The target is an SRPBCC family protein.

Target sequence: MSVTRRRMQCSPADVAEVVADGWLFPSWVVGASRMRAVDDAWPAVGAQLHHSFGSWPVLIDDETTMLEWDPPRRVVMQPKGWPIGEARVTLEVRTLPDGCEVRMTEEAVRGPGRLVPAPVMDVLLHARNVETLRRLAYLAEGRHAGRG

Starting minibinder: MSKEEKIEKIMEEIFEINDEVQEPDEDPTLSIGVGEGVVTINVEEISKKTFEKFLKALKEAGFKIVKMVVIIPYGDYVNAFIVLKFEED

Every structure and binding outcome here comes from prediction, with no experimental measurement behind it.

Q: What does D19L+T29Y+I32F+N42Y do to the starting binder?

A: It is predicted to be strongly deleterious. The starting binder, our first reference, uses D19 for salt bridges to target R5 and R7, and T29 for a hydrogen bond to target R6. Its I32 pairs backbones with target V3, and its N42 rests against target H126. The variant has no reliable docked position. Lost charge pairing and crowding by aromatic rings are both plausible causes, and the reference stays.

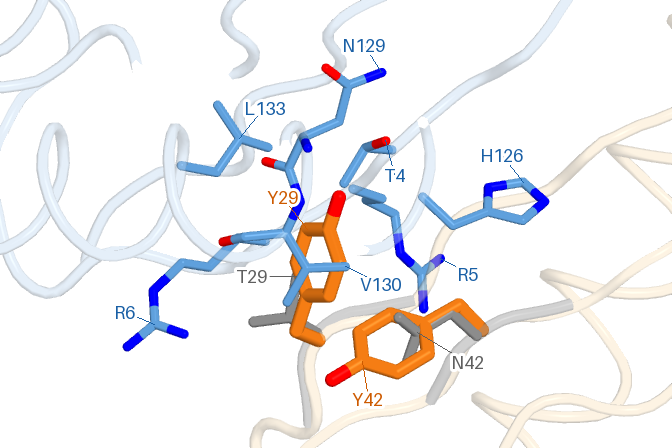
T29Y and N42Y laid onto the starting pose near target R6, H126 and V130, with old side chains in gray, new ones in orange and target residues in blue. Here and below, any dashes link polar atoms that lie close in one sampled model; some don't hold up in repeat predictions, and the text doesn't count them.

Q: How does N42L+F63Y compare?

A: It is expected to enhance affinity greatly, and becomes the reference. Where binder N42 met only H126, leucine reaches H126, A127 and V130 on the target's helix. This largely nonpolar patch probably suits leucine better than an amide. Binder position 63 makes no lasting target contact with either side chain, although its contribution cannot be separated out.

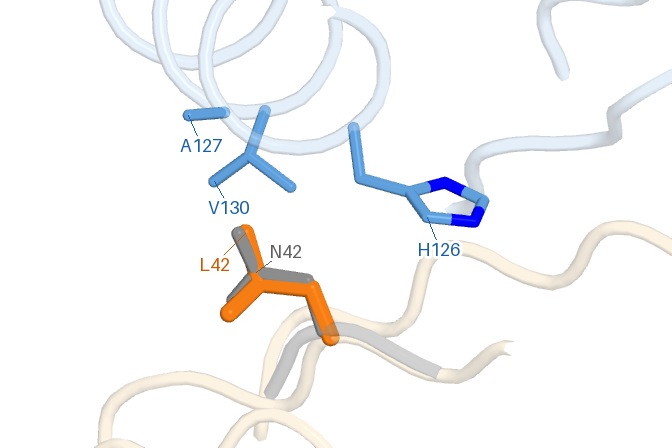
N42L beside target H126, A127 and V130.

Q: What happens with D19Q+Q22V?

A: The pair is computed to be highly unfavorable and is dropped. Binder D19 had a salt bridge to target R5, whereas neutral glutamine only grazes R5, R7 and R94. Valine at binder position 22 gives up a faint contact with R5. Losing a negative charge beside so many arginines is the likelier cost.

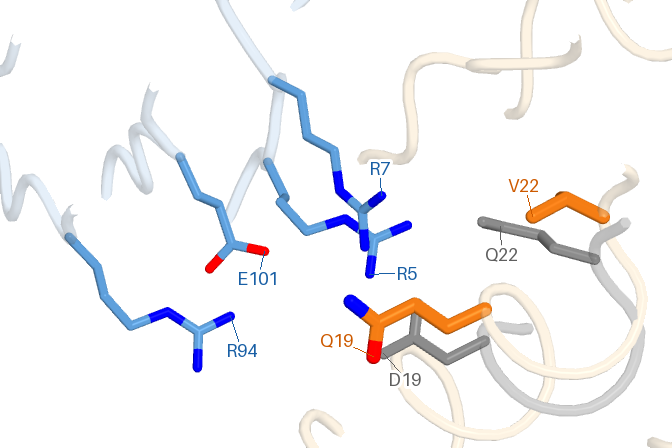
D19Q and Q22V near target R5, R7, R94 and E101.

Q: What about Q22R+E44V?

A: This design is predicted to be neutral, so the reference is unchanged. Binder V44 keeps the glutamate's contact with target V130 but cannot form its salt bridge to R134. Binder R22 brings a positive charge close to target R7. Either these changes matter little or their effects cancel.

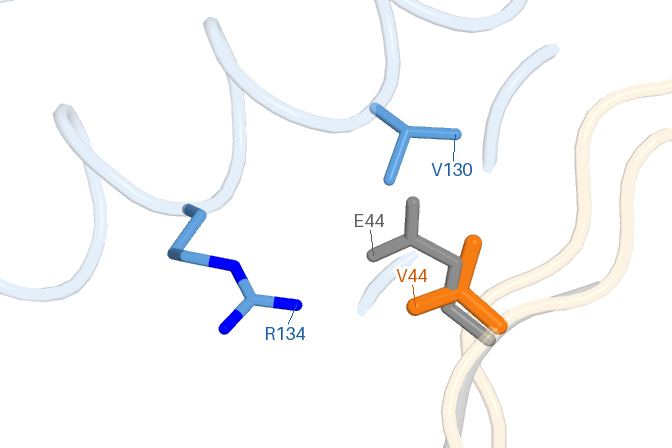
E44V beside target V130 and R134.

Q: And Q22R+E44L?

A: It is expected to reduce affinity and is not kept. Binder R22 again sits near target R7, and L44 touches V130 without bridging to R134. This time, binder T29 also loses its hydrogen bond to target R6, and L42 loses touch with V130. Only position 44 differs from the previous design, suggesting that leucine disturbs its neighbors where the smaller valine fits.

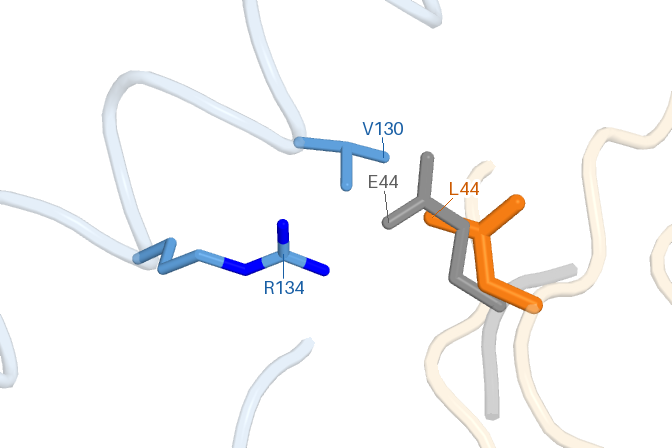
E44L beside target V130 and R134.

Q: Where does M11A+D19K+T29S+S31Q land?

A: It is computed to be very unfavorable and is set aside. No dependable bound arrangement emerges. In the reference, binder M11 covers target M1, S2 and V3, D19 pairs with R5, T29 bonds to R6, and S31 bonds to T4 and H126. A lysine facing target arginine is a natural suspect, but any of these substitutions could contribute.

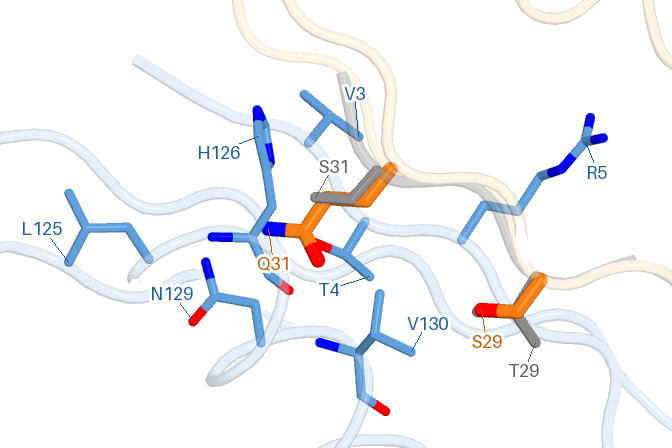
S31Q and T29S laid onto the reference pose near target T4, R5, H126 and V130.

Q: What is the effect of Q22R+D27N+E44V+V83I?

A: The combination is predicted to be beneficial and becomes the reference. Binder N27 trades aspartate's salt bridge with target R7 for a hydrogen bond to that residue's backbone. R22 lies against R7 despite their like charges. V44 keeps contact with target V130 while losing the bridge to R134, and binder E45 gains one to R6. Since Q22R+E44V was neutral, the gain seems to need D27N, V83I or both, though binder I83 has no steady target contact.

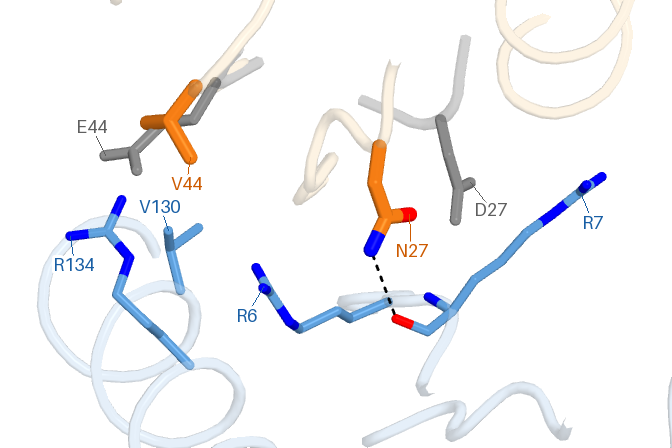
D27N and E44V with target R6, R7, V130 and R134.

Q: How does N27T+T29L+S31A+E45Q fare?

A: A large drop in affinity is expected, and the reference stands. Binder T27 loses the bond to target R7's backbone. L29 and A31 retain surface contact but lack the hydroxyls that bonded to target R6, T4 and H126. Q45 gives up salt bridges to R6 and R134. Nonpolar contact apparently cannot replace this polar network.

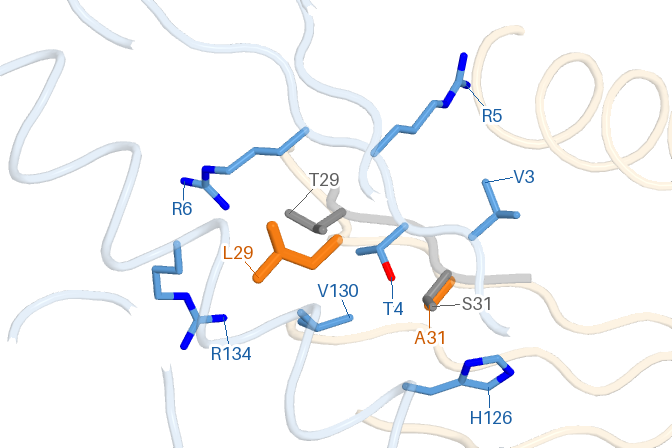
S31A and T29L near target T4, R6, H126 and V130.

Q: What comes of F15L+T29S+L42I+V44R?

A: The set is predicted to be strongly deleterious and is discarded. Binder L15 still touches target V3 and R5. S29 keeps the bond to R6 but loses threonine's packing against R6 and V130, and I42 shifts from V130 toward V123. Binder T40 also loses its hydrogen bonds to target H126. A new salt bridge from binder R44 to target E131 evidently does not compensate.

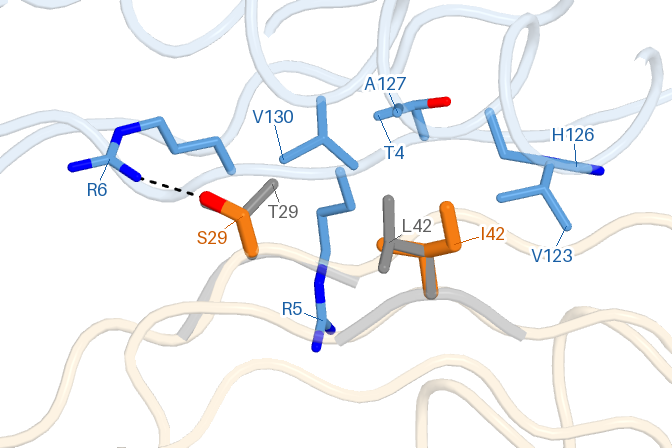
L42I and T29S near target R6, V123, H126, A127 and V130.

Q: What does F15L+S31Q do?

A: It is computed to be unfavorable, leaving the reference in place. Binder L15 touches target R5 but no longer V3. Q31 still bonds to target T4 and reaches the backbone of H126, while binder T40 loses its contacts with D122 and its backbone bond to H126. The longer glutamine may displace the target's helix, though the smaller residue at 15 could matter too.

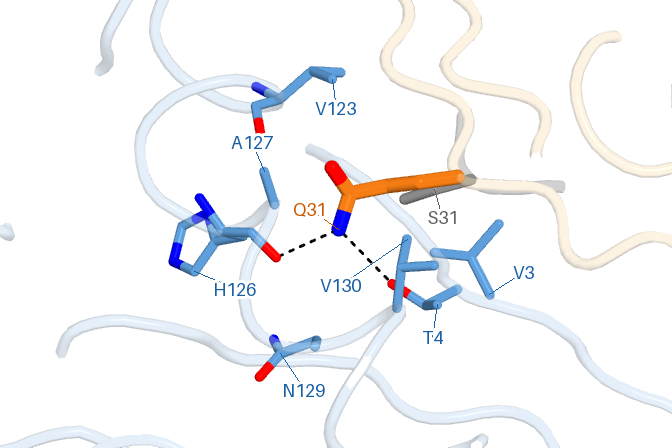
S31Q among target T4, V123 and H126.

Q: How about L42I+F81E?

A: This pair is expected to reduce affinity and is dropped. Binder I42 misses target A127, and E81 keeps V123 but loses the ring's contact with H126. Binder T40 again comes away from target D122. Placing a charge against valine is probably costly, and isoleucine may cover the helix less well than leucine.

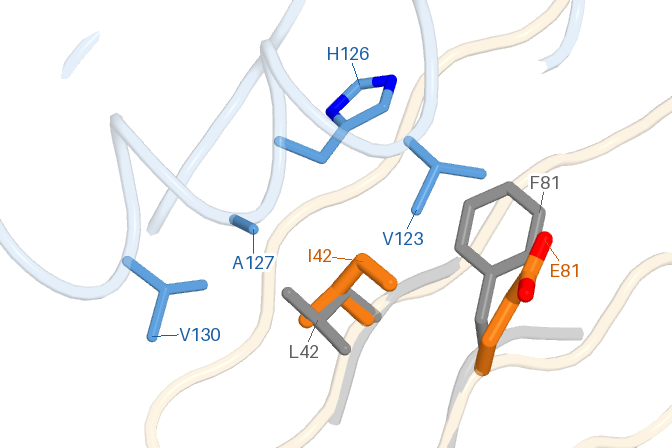
L42I and F81E facing target V123, H126, A127 and V130.

Q: What is the result of L30I+I32L?

A: The swap is computed to be favorable and gives a new reference. Binder positions 30 and 32 keep their backbone hydrogen bonds to target R5 and V3, pairing strand with strand. Elsewhere, binder F15 gains contact with target R103, and S31 gains a bond to S2. The new shapes may seat the strand better, an indirect effect that cannot be assigned to either substitution alone.

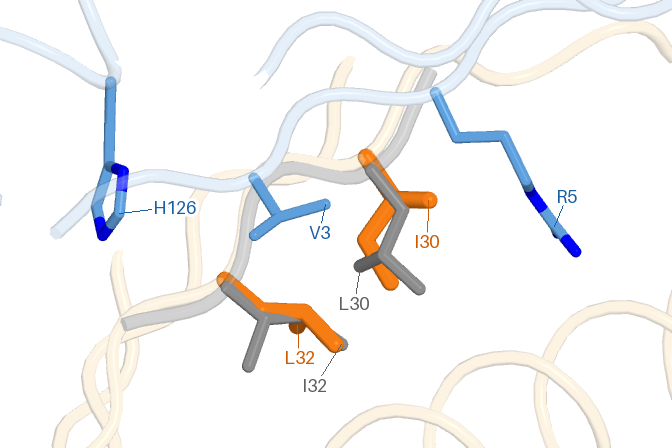
I32L and L30I near target V3, R5 and H126.

Q: What follows from F15Y+G33I?

A: It is predicted to be highly deleterious and is not adopted. Binder Y15 bonds to the backbone of target V3 but loses R103. G33 had a backbone bond to target H126, whereas isoleucine presses against S2, D122, L125 and H126. Binder S31 loses its bond to S2, and L42 loses A127. The added bulk may wedge the surfaces apart.

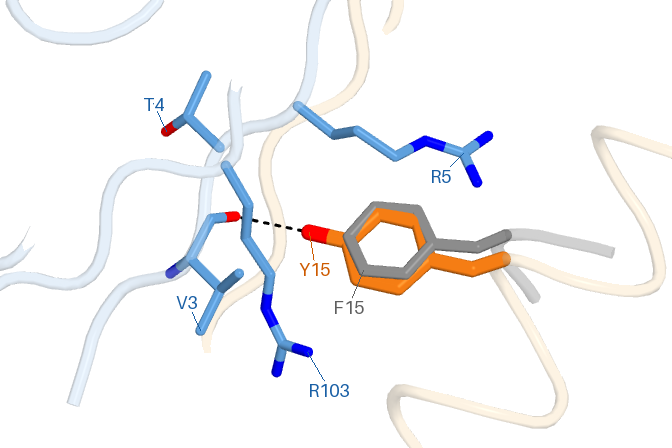
F15Y beside target V3, R5 and R103.

Q: How does E12D+L32N perform?

A: Affinity is expected to fall, so the reference holds. Binder D12 preserves the salt bridge to target R103, and N32 preserves backbone pairing with V3. The contacts do not explain the loss, though a polar side chain at 32 might support the binder's strand less well.

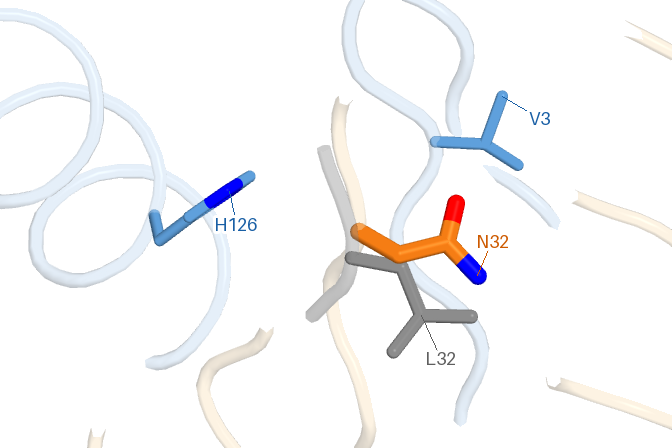
L32N near target V3 and H126.

Q: What about F15W+D19G+R22K+E45K?

A: This design is computed to be strongly unfavorable and is left behind. Binder G19 loses the salt bridges to target R5 and R7, and K45 loses those to R6 and R134. W15 no longer reaches target R103, while K22 keeps a like charge near R7 without arginine's packing. Binder E8 and E12 form new bridges to R103 and R5, but these apparently cannot offset the missing acids.

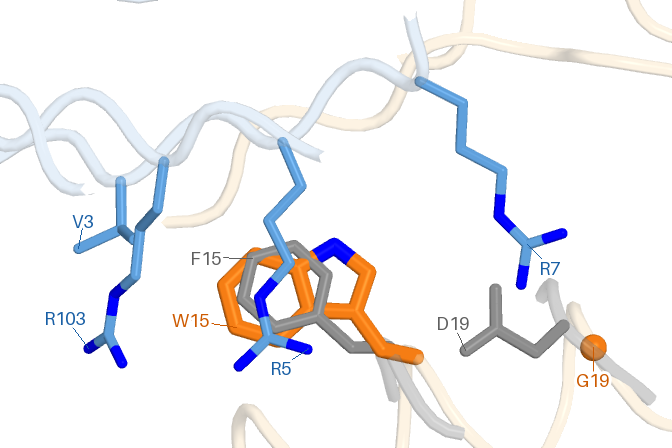
F15W and D19G with target V3, R5, R7 and R103.

Q: What happens with L32H+V38Y?

A: It is predicted to be deleterious, and the reference remains. Binder H32 maintains the backbone bond to target V3. V38 had rested against target P119, but tyrosine merely brushes D122, and binder T29 loses its packing against R6. A poorer fit at 38 or added polarity at 32 could be responsible.

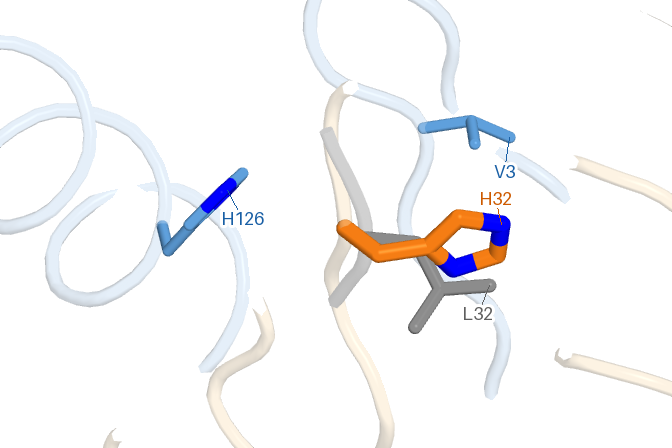
L32H near target V3 and H126.

Q: Where does D19E+S31Q+L32V+F81L come out?

A: It is expected to reduce affinity sharply and is discarded. Binder E19 bridges to target R7 but no longer R5, hinting that length matters along with charge. V32 keeps its backbone pairing, while L81 only skims target V123 and L124. Q31 loses serine's bond to S2 and bonds to the backbone of H126, as binder T40 loses its own bonds to that histidine.

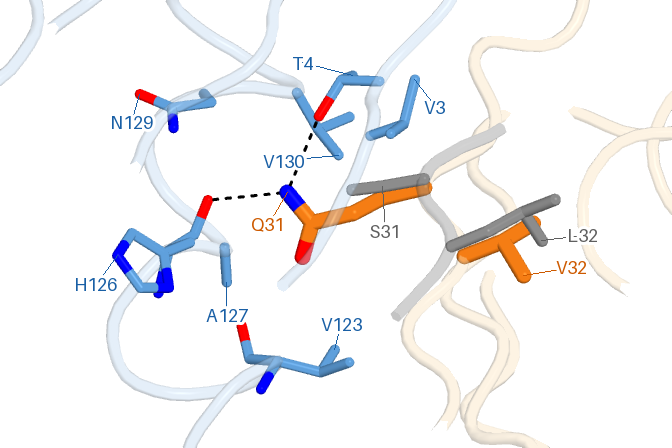
S31Q and L32V near target V3, T4 and H126.

Q: What does T29D+S31K do?

A: The pair is computed to be very unfavorable and is not kept. Binder D29 forms salt bridges to target R6 and R134, and K31 spreads across S2, T4, V123, H126 and V130. Yet binder residues 31 and 40 lose their hydrogen bonds to H126, and L42 loses contact with it. Lysine may be too long for the spot that serine fills.

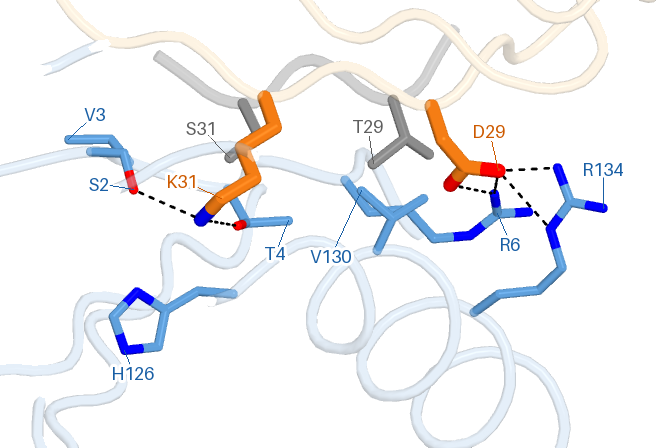
S31K and T29D among target T4, R6, H126, V130 and R134.

The best design overall is the reference established by L30I+I32L, which also carries Q22R, D27N, N42L, E44V, F63Y and V83I. It has a confidently modeled interface and is predicted to bind far better than the starting binder.

Final sequence: MSKEEKIEKIMEEIFEINDEVREPDENPTISLGVGEGVVTILVVEISKKTFEKFLKALKEAGYKIVKMVVIIPYGDYVNAFIILKFEED

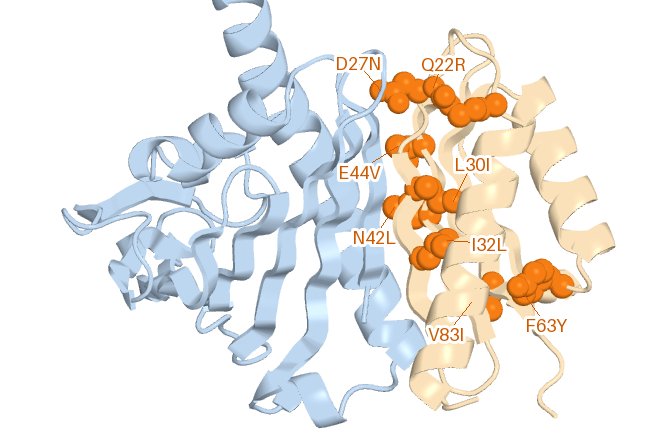
The final complex, with the target in pale blue, the binder in pale orange and side chains that differ from the start as orange spheres.

The predictions favor a binder strand that pairs with target V3 and R5, using isoleucine at binder position 30 and leucine at 32. Around target H126 they favor small binder residues: S31, G33 and T40. Binder T29 offers both a hydroxyl for target R6 and packing for V130. Nonpolar side chains suit the rest of the target's helix and its approach, with binder L42 against A127 and V130, V44 against V130, F81 against V123 and V38 against P119. Binder M11 and F15 cover target V3.

The target's arginines are best met by binder acids, with E12 at R103, D19 at R5 and R7, and E45 at R6 and R134, while neutral N27 can bond to R7's backbone. Most of these preferences are inferred from combined substitutions. They argue against replacing D19 or E45, adding bulk at 31 or 33, putting polar residues at 32 or 81, and gaining new salt bridges at the expense of the fit around target H126.